Interviewer: Let's start with the two chains. The target is a DUF5615 domain-containing protein from Halobacteriales, and the binder is a 73-residue miniprotein.
Target sequence: MKLLCDEHVPPAVANALRGEGIDAASLSEELGSGTKDTDLLDYAAKREYIILTNDTDFVGETGHAGILYYDDQQVSPRELAGAIRNVDDRLPDEELVDRTLFVPDGWV
Starting binder: NIFIVIRLENKKQVKEATRRIAELAREEGLKLTLIQPSKIKDEDGRELAIIDLPFESEKGDKFRIRLIFPKDN

Predicted complex (target, then binder):
Amino acid sequence: MKLLCDEHVPPAVANALRGEGIDAASLSEELGSGTKDTDLLDYAAKREYIILTNDTDFVGETGHAGILYYDDQQVSPRELAGAIRNVDDRLPDEELVDRTLFVPDGWV
Amino acid sequence: NIFIVIRLENKKQVKEATRRIAELAREEGLKLTLIQPSKIKDEDGRELAIIDLPFESEKGDKFRIRLIFPKDN
């Protein structure tokens, strides 16, 4: 699983993901700040990045390698990373294509 | 509603089981729809994780495969 964290994902979340053995990249490091949502989608799709986001505008989009959406900006980084670890342990990446999963949700 | 339950002894088997089920379903023209995670407790109070894999045929027939496995293994 390769994750691209959008610009609003806290660094602590990315660090917790890496601590779980998940390859997590930051959008600002890849494309710089101020990247449009459509450019993020295109960039991630071409590189098979699964997008981690808190932005509802991504929910239900297609043409991507997967979206993991969390609605609580105050979510524990450890809880979120643990849930995403469970997603990666249980689902092959090919089943995430064009799919939005809500995390942590029932993935704990 | 067809409901099949598959019990796995090791959580490390789940990704490959999901892959194999999804591949076989696609060969039969079945679409995997909304994946649903949940959990239950067994008779001894141990937590078991659940992944529900719902499928739909082109004719609209629906069935579900449930994978049940230990959370800690």
How does the starting design sit?

Designer: Its first helix runs along the target's Asp88 to Glu95. Lys15 forms a salt bridge with Asp88 and its side chain hydrogen-bonds to that residue's backbone. Arg19 pairs with Glu94, and Arg26 with Glu95. Val14, Ile51 and Phe69 rest against Arg90, while Ile35 and Pro37 cover Trp107. At the edges, Thr33 bonds to Arg99 through its backbone, and the Lys71 side chain reaches the backbone of Val108. Any residue numbered above 73 is the target's; every swap is in the binder.

Interviewer: How solid are the outcomes we'll discuss?

Designer: Structures and rankings alike are computer estimates, drawn from predicted interface scores; nobody has measured binding.

Interviewer: The first mutant puts leucine in place of Lys15 on the helix, leucine in place of Ile35 in a loop, and arginine in place of Pro37 on strand 2. How does it do?

Designer: It ranks far worse than the starting design, which remains the incumbent. The model finds no dependable placement, so new contacts can't be read. Lys15 had held Asp88 and Ile35 and Pro37 had covered Trp107. Losing the positive charge beside Asp88 may hurt, but three swaps share the result.

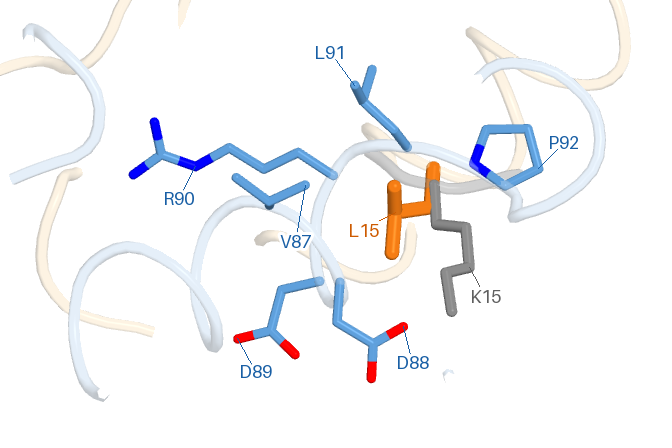
Leucine in place of Lys15 (new side chain orange, old one gray), laid onto the earlier design's pose, near the target's Asp88, Arg90 and Pro92 in blue. These views use one predicted model apiece and draw its polar contacts as dashes; only those that persist from model to model count as bonds in the text.

Interviewer: Next, alanine replaces Lys11, which only skims Asp89 from the helix; valine replaces Thr18, further along it; and tyrosine replaces Phe63 on strand 4, away from the target. What happens?

Designer: This mutant outperforms the incumbent in silico and takes its place, with all three swaps carried forward. Thr18 had a side-chain bond to the backbone of Arg90 and touched Pro92. Val18 gives up the bond and covers Leu91 and Pro92 instead. Leu32 also settles against Arg99. A greasier residue probably suits position 18, though the swaps weren't separated.

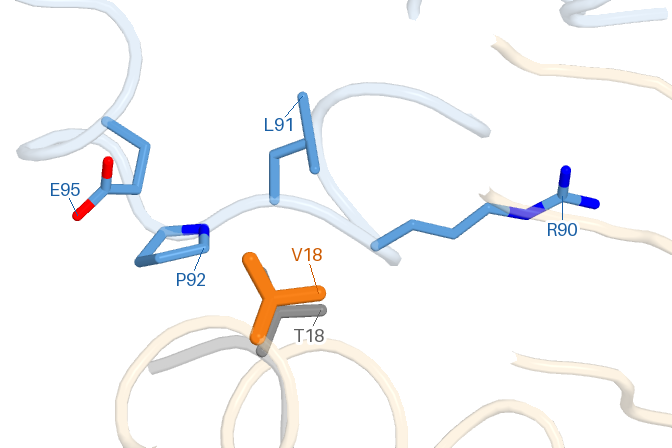
Valine in place of Thr18, near the target's Arg90, Leu91 and Pro92.

Interviewer: Now valine in place of Ile21, a helix residue without steady contact; alanine in place of Leu34, a loop residue grazing Arg99; and histidine in place of Lys39, at the edge of strand 2 by Val108. Better or worse?

Designer: It ranks better, so it becomes the incumbent and keeps all three swaps. Their own contacts hardly change: His39 merely adds a light touch on Gly106. Elsewhere, the backbone bond to Arg99 passes from Thr33 to Leu32, and Ile35 reaches Leu101. Lys15 loses its salt bridge but still bonds to the backbone of Asp88. These contacts don't clearly explain the gain.

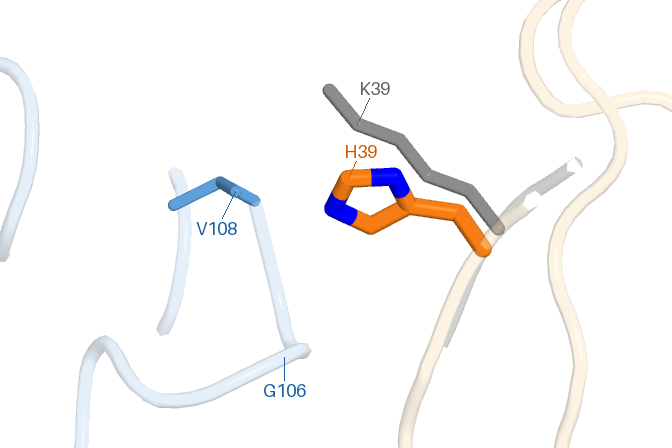
Histidine in place of Lys39, near the target's Gly106 and Val108.

Interviewer: The next mutant has aspartate in place of Val14 on the helix, asparagine in place of Ala49 and leucine in place of Ile51, both on strand 3. All three sit near Arg90. The verdict?

Designer: Inferior by a wide margin, so the incumbent stays. Asp14 and Asn49 both lie against Arg90, but no salt bridge appears. Leu51 keeps Trp107 and lets go of Arg90. Lys15 regains its salt bridge, yet Val18 loses Leu91, Ala22 loses Glu95 and Lys71 loses its bond to Val108. Those scattered losses may outweigh the gain.

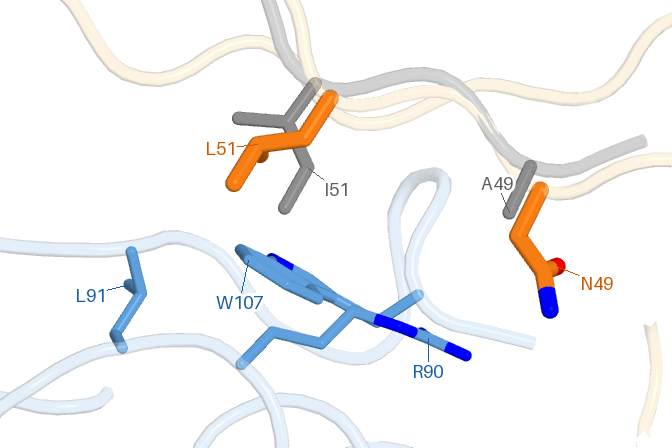
Leucine in place of Ile51 and asparagine in place of Ala49, near the target's Arg90, Leu91 and Trp107.

Interviewer: What about lysine in place of Arg19 on the helix, methionine in place of Ser38 on strand 2, and tyrosine in place of Phe69 on strand 4?

Designer: It is level with the incumbent, which is kept. Lys19 still touches Pro92 but drops the salt bridge with Glu94. Met38 grazes Gly106, as Ser38 did. Tyr69 replaces Phe69's contact with a hydrogen bond to Arg90, and Lys15 adds a backbone-to-backbone bond with Arg90. Gains and losses may simply cancel.

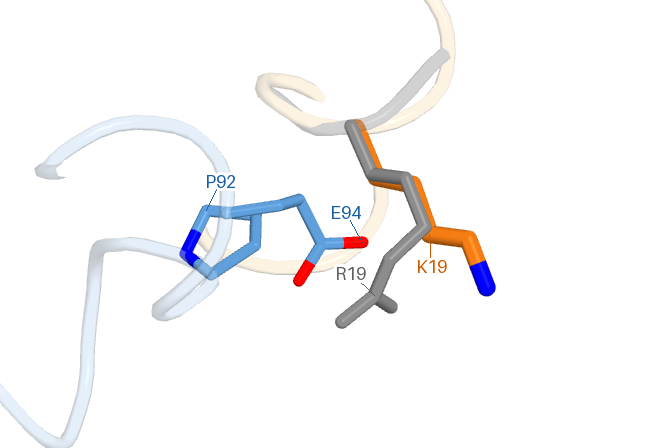
Lysine in place of Arg19, near the target's Pro92 and Glu94.

Interviewer: Then alanine in place of Val14, serine in place of Ala34, and arginine in place of Pro37?

Designer: That mutant is predicted to bind far worse, and the incumbent holds. Val14 had rested on Arg90, Ala34 had just reached Arg99, and Pro37 had covered Gly106 and Trp107. With the swaps, the model can't place the binder reliably. A charged arginine may be a poor substitute for proline beside Trp107, but its partners could share the blame.

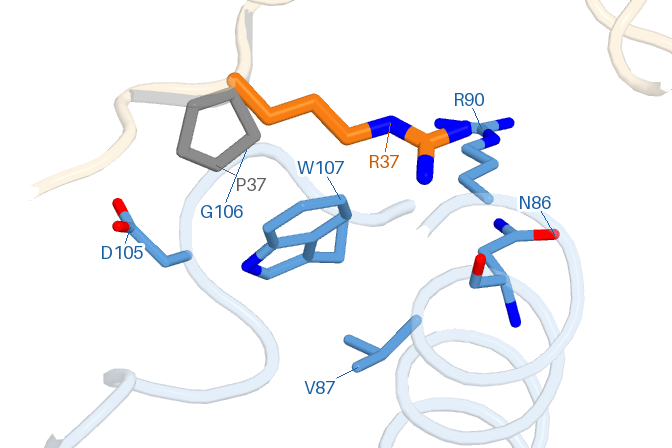
Arginine in place of Pro37, laid onto the earlier design's pose, near the target's Arg90, Gly106 and Trp107.

Interviewer: Glutamate in place of Lys15, asparagine in place of Ala22, threonine in place of Ile51: how does that combination fare?

Designer: It underperforms badly in silico, and nothing is carried forward. Lys15 had bonded to the backbone of Asp88, Ala22 had sat against Glu95, and Ile51 had covered Arg90 and Trp107. No trustworthy pose replaces those contacts. Glu15 would bring a negative charge towards Asp88, so repulsion is a plausible contributor.

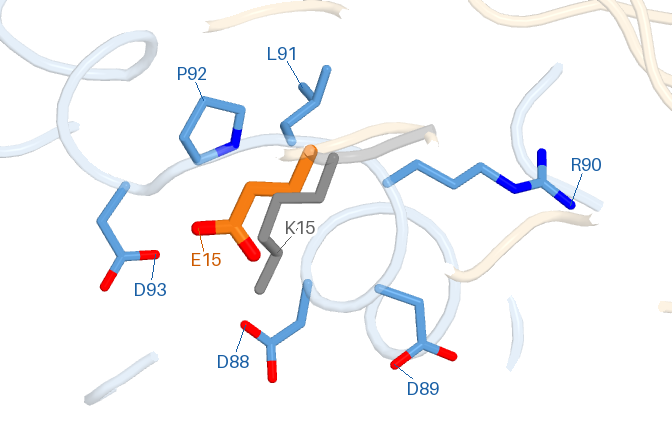
Glutamate in place of Lys15, laid onto the earlier design's pose, near the target's Asp88, Asp89 and Arg90.

Interviewer: Next come proline in place of Ala34, leucine in place of Phe69, and glutamine in place of Lys71, in the loop near the C-terminus.

Designer: Far worse again by rank; the incumbent survives. Pro34 still grazes Arg99 and Leu69 still rests on Arg90, but Gln71 loses the bond to the backbone of Val108. Ile35 also leaves Leu101, and the backbone bond to Arg99 returns to Thr33 from Leu32. The shorter side chain at 71 may not reach as well.

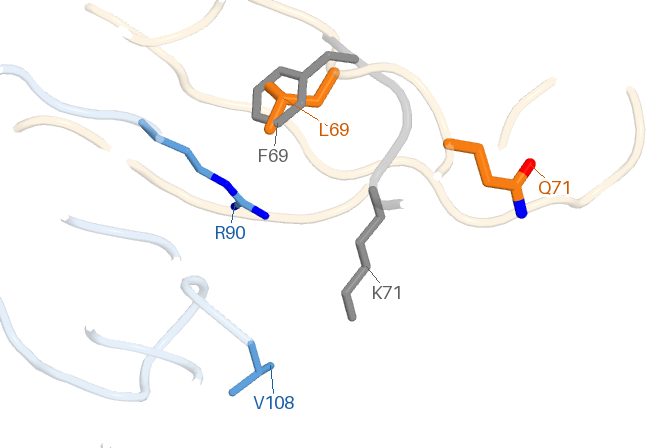
Leucine in place of Phe69 and glutamine in place of Lys71, near the target's Arg90 and Val108.

Interviewer: Suppose position 15 keeps its positive charge, with arginine in place of Lys15, alongside asparagine in place of Val18 and methionine in place of Ile51?

Designer: The mutant ranks worse, though not drastically, and is set aside. Its contacts look richer. Arg15 forms a salt bridge with Asp88 and bonds to the backbones of Asp88 and Leu91, while Met51 adds Leu91. Asn18 bonds to the backbone of Arg90 but loses Pro92. Placing a polar side chain there may cost something; the contacts alone don't settle it.

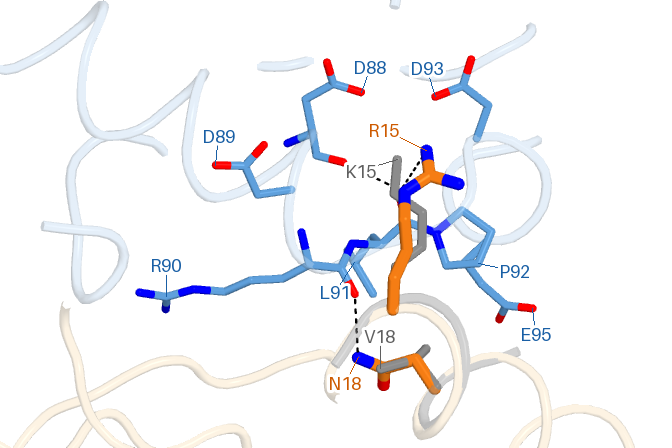
Arginine in place of Lys15 and asparagine in place of Val18, near the target's Asp88, Arg90, Leu91 and Pro92.

Interviewer: Now aspartate in place of Arg19, lysine in place of Arg26 further down the helix, and isoleucine in place of Leu32 in the loop by Arg99.

Designer: Predicted to bind worse, so the incumbent remains. Asp19 sits near Glu94, like charge facing like, where Arg19 had made a salt bridge. Lys26 has no steady contact, so the pairing with Glu95 goes too. Ile32 loses the backbone bond to Arg99, and Ile35 leaves Leu101. His39 gains a side-chain bond to Gly106's backbone, but the lost charge pairing probably matters more.

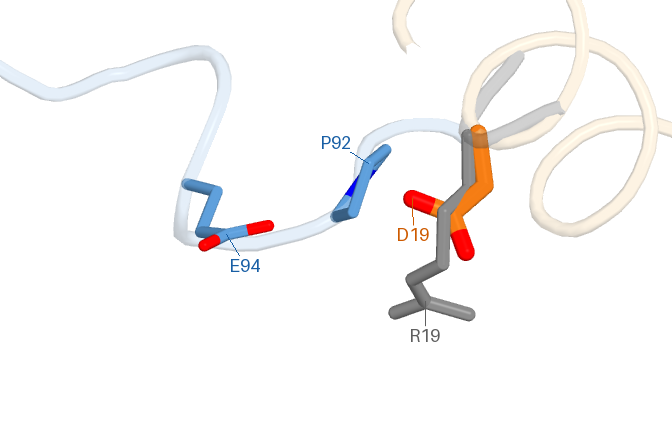
Aspartate in place of Arg19, near the target's Pro92 and Glu94.

Interviewer: Two large aromatics come next: tryptophan in place of Leu32 and tryptophan in place of Ala49, with leucine in place of Lys15.

Designer: By the score this one is greatly inferior, and the incumbent is unchanged. Lys15's bond to Asp88's backbone, Leu32's hold on Arg99 and Ala49's light touch on Arg90 have no readable successors, because the pose is unreliable. Tryptophan's bulk may not fit at 32 or 49, but Leu15 clouds the reading.

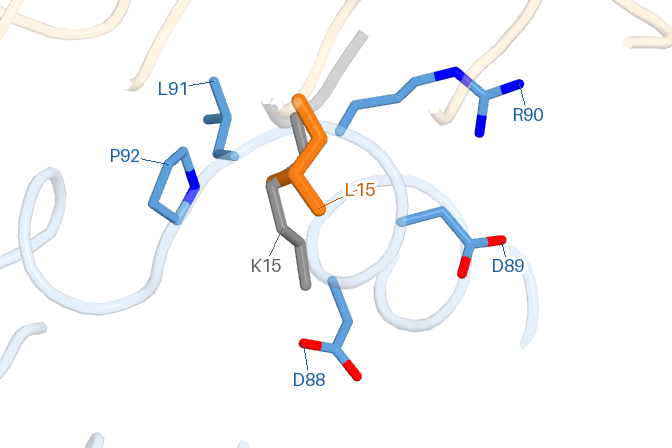
Leucine in place of Lys15, near the target's Asp88, Arg90, Leu91 and Pro92.

Interviewer: And methionine in place of both Lys15 and Leu32, with isoleucine in place of Thr33 in the same loop?

Designer: It ranks far below the incumbent, which stands. Lys15 and Leu32 had anchored Asp88 and Arg99, while Thr33 only brushed Arg99. Again the model commits to no clear placement. Met15 is long but uncharged, so the missing charge is a reasonable suspect, though not an isolated one.

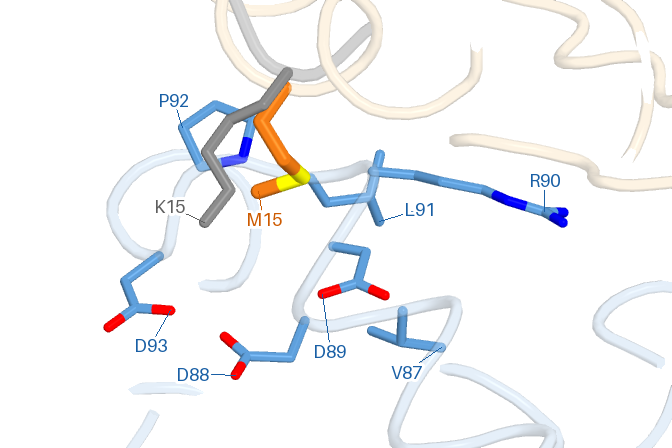
Methionine in place of Lys15, laid onto the earlier design's pose, near the target's Asp88, Arg90 and Pro92.

Interviewer: What do isoleucine in place of Arg19, glutamine in place of Leu32 and arginine in place of Ala34 do together?

Designer: They leave the mutant much worse in silico, so none is kept. Ile19 holds Pro92 without the salt bridge to Glu94. Gln32 trades its contacts with Arg99 for a hydrogen bond to Glu95. Arg34 still only grazes Arg99, where two positive charges may repel. Arg26 also loses its salt bridge with Glu95, and Ile35 its contact with Leu101.

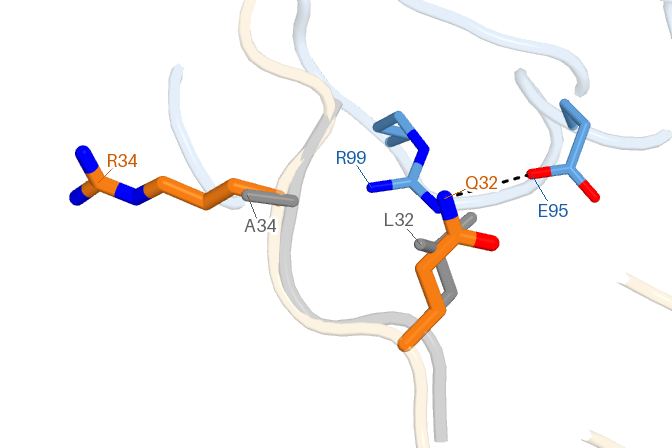
Glutamine in place of Leu32 and arginine in place of Ala34, near the target's Glu95 and Arg99.

Interviewer: Consider tyrosine in place of Val14, lysine in place of Arg26, and lysine in place of Leu32.

Designer: The prediction is far weaker binding, and the incumbent carries on. Val14 had touched Arg90, Arg26 had paired with Glu95, and Leu32 had held Arg99. No dependable pose shows what follows. Lys32 would put a positive charge near Arg99, a likely but unproven source of trouble.

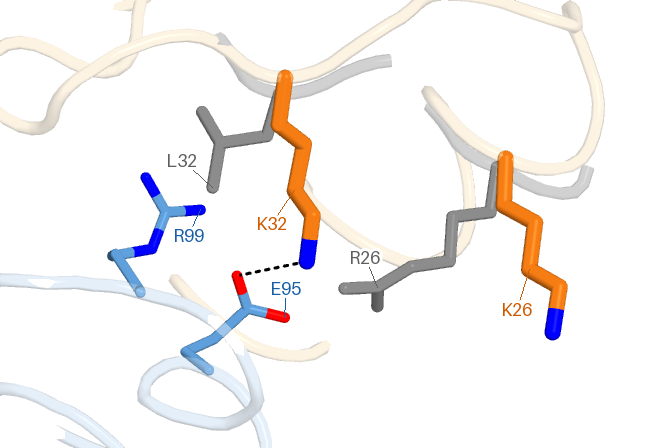
Lysine in place of Leu32 and lysine in place of Arg26, near the target's Glu95 and Arg99.

Interviewer: Here is a mostly greasy set: isoleucine in place of Val18, methionine in place of Ile51, and proline in place of Phe69.

Designer: Far inferior by the score; the incumbent keeps its place. Ile18 holds Pro92 but loses Leu91, Met51 holds Trp107 but loses Arg90, and Pro69 has no steady contact at all. Ala22, Leu32 and Lys71 each lose a contact as well, though Lys15 regains its salt bridge. Proline lacks the aromatic surface that Phe69 offered Arg90, which may be part of it.

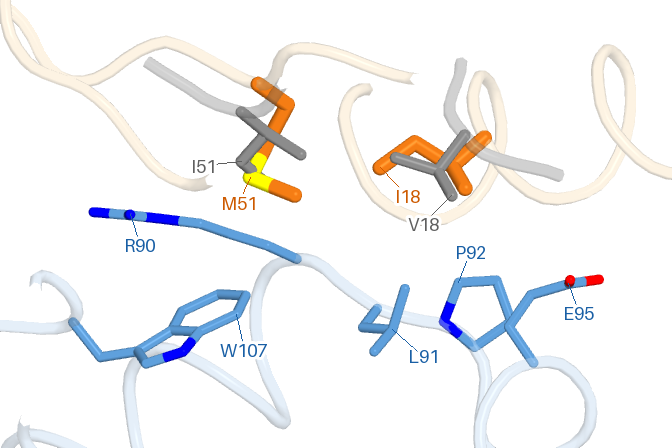
Isoleucine in place of Val18 and methionine in place of Ile51, near the target's Arg90, Leu91, Pro92 and Trp107.

Interviewer: How about tryptophan in place of Arg19, glutamine in place of Pro37, and lysine in place of His39, which restores the original residue there?

Designer: This mutant ranks far worse and is dropped. Trp19 touches Pro92 but can't pair with Glu94. Gln37 keeps Gly106 and Trp107 and even bonds to Gly106's backbone. Lys39 has no steady contact. Meanwhile Ile35 loses Leu101 and Ile51 loses Trp107. The missing charge at 19 may contribute, but the swaps can't be told apart.

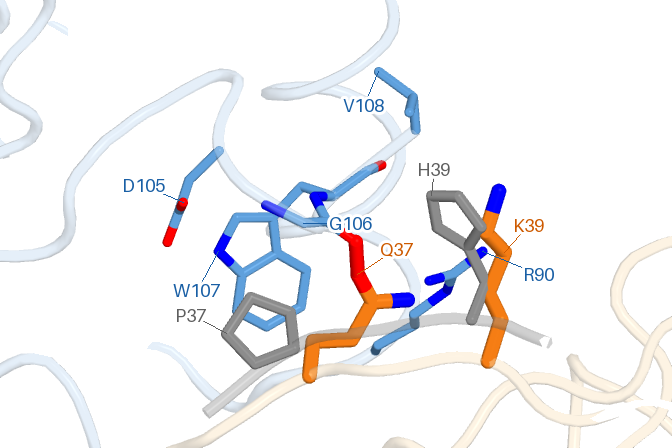
Glutamine in place of Pro37 and lysine in place of His39, near the target's Gly106, Trp107 and Val108.

Interviewer: Glutamate in place of Leu32 would face Arg99. It comes with histidine in place of Ala49 and tyrosine in place of Lys71.

Designer: Even so, it falls far short of the incumbent in silico. Glu32 does form a salt bridge with Arg99, but it also sits close to the negative Glu95, which may undercut the benefit. Arg26 loses its own bridge to Glu95. His49 makes only light contacts, and Tyr71 loses the bond to Val108's backbone.

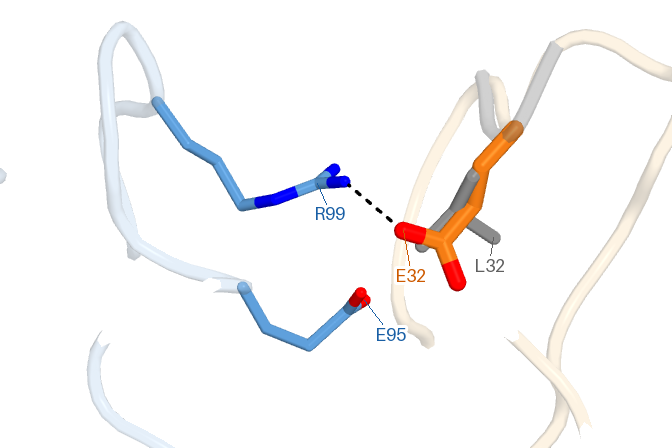
Glutamate in place of Leu32, near the target's Glu95 and Arg99.

Interviewer: And the opposite charge there: arginine in place of Leu32, with leucine in place of Arg19 and glutamine in place of Lys71?

Designer: Also far worse by rank, so the incumbent is retained. Arg32 pairs with Glu95 and bonds to the backbones of Glu95 and Val97, yet it crowds the like-charged Arg99. That repulsion may offset the new bonds. Leu19 touches Pro92 and Glu94 without a salt bridge. Gln71 this time keeps the bond to Val108's backbone, so losing that bond can't be the explanation here.

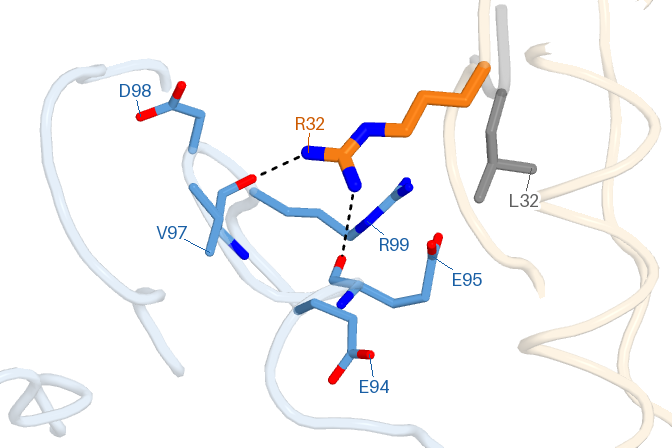
Arginine in place of Leu32, near the target's Glu95, Val97 and Arg99.

Interviewer: So which design finishes on top?

Designer: The mutant that brought in Val21, Ala34 and His39, on top of Ala11, Val18 and Tyr63. It ranks far better than the starting design, with a confident predicted interface.
Final binder: NIFIVIRLENAKQVKEAVRRVAELAREEGLKLTAIQPSHIKDEDGRELAIIDLPFESEKGDKYRIRLIFPKDN

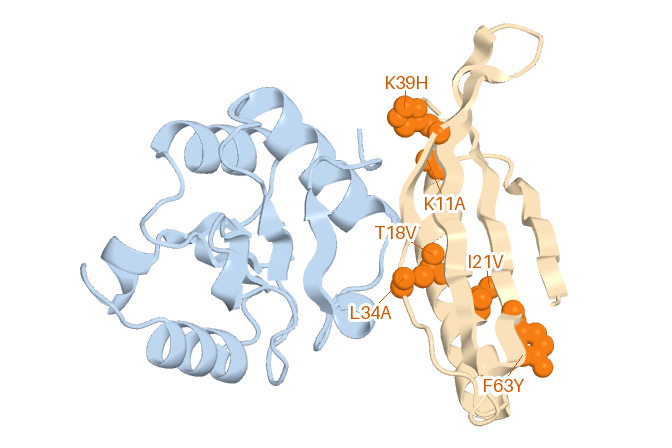
The whole final complex, target pale blue and binder pale orange, with the side chains that differ from the start as orange spheres.

Interviewer: What does this target want from a binder?

Designer: The predictions favor a positively charged helix face with greasy residues among the charges. Lysine at 15 is the clearest preference: leucine, methionine and glutamate all appear in mutants that fall far behind, and arginine in one that ranks worse. Position 19 favors a positive charge near Glu94. Lysine is tolerated there in a level mutant, even without the salt bridge, while aspartate and uncharged replacements appear only in losing ones. Arg26 is worth keeping for Glu95.

Between those charges, valine at 18 looks well suited to Leu91 and Pro92. Val14 and Ile51 are best left as compact greasy residues by Arg90, and position 69 seems to want an aromatic, either phenylalanine or tyrosine.

Around Arg99 and Trp107, keep Leu32, Ile35 and Pro37. No replacement at 32 helps, whether charged, polar, bulky or greasy, and arginine at 37 appears twice in mutants without a dependable pose. Lys71 also merits keeping, though a surviving bond to Val108 didn't rescue its glutamine mutant.

Above all, avoid negative charge near Asp88 and Glu94, and don't judge a swap by its new bonds alone: several losing mutants gained some. Most of these lessons come from swaps made together, so they are leanings rather than rules.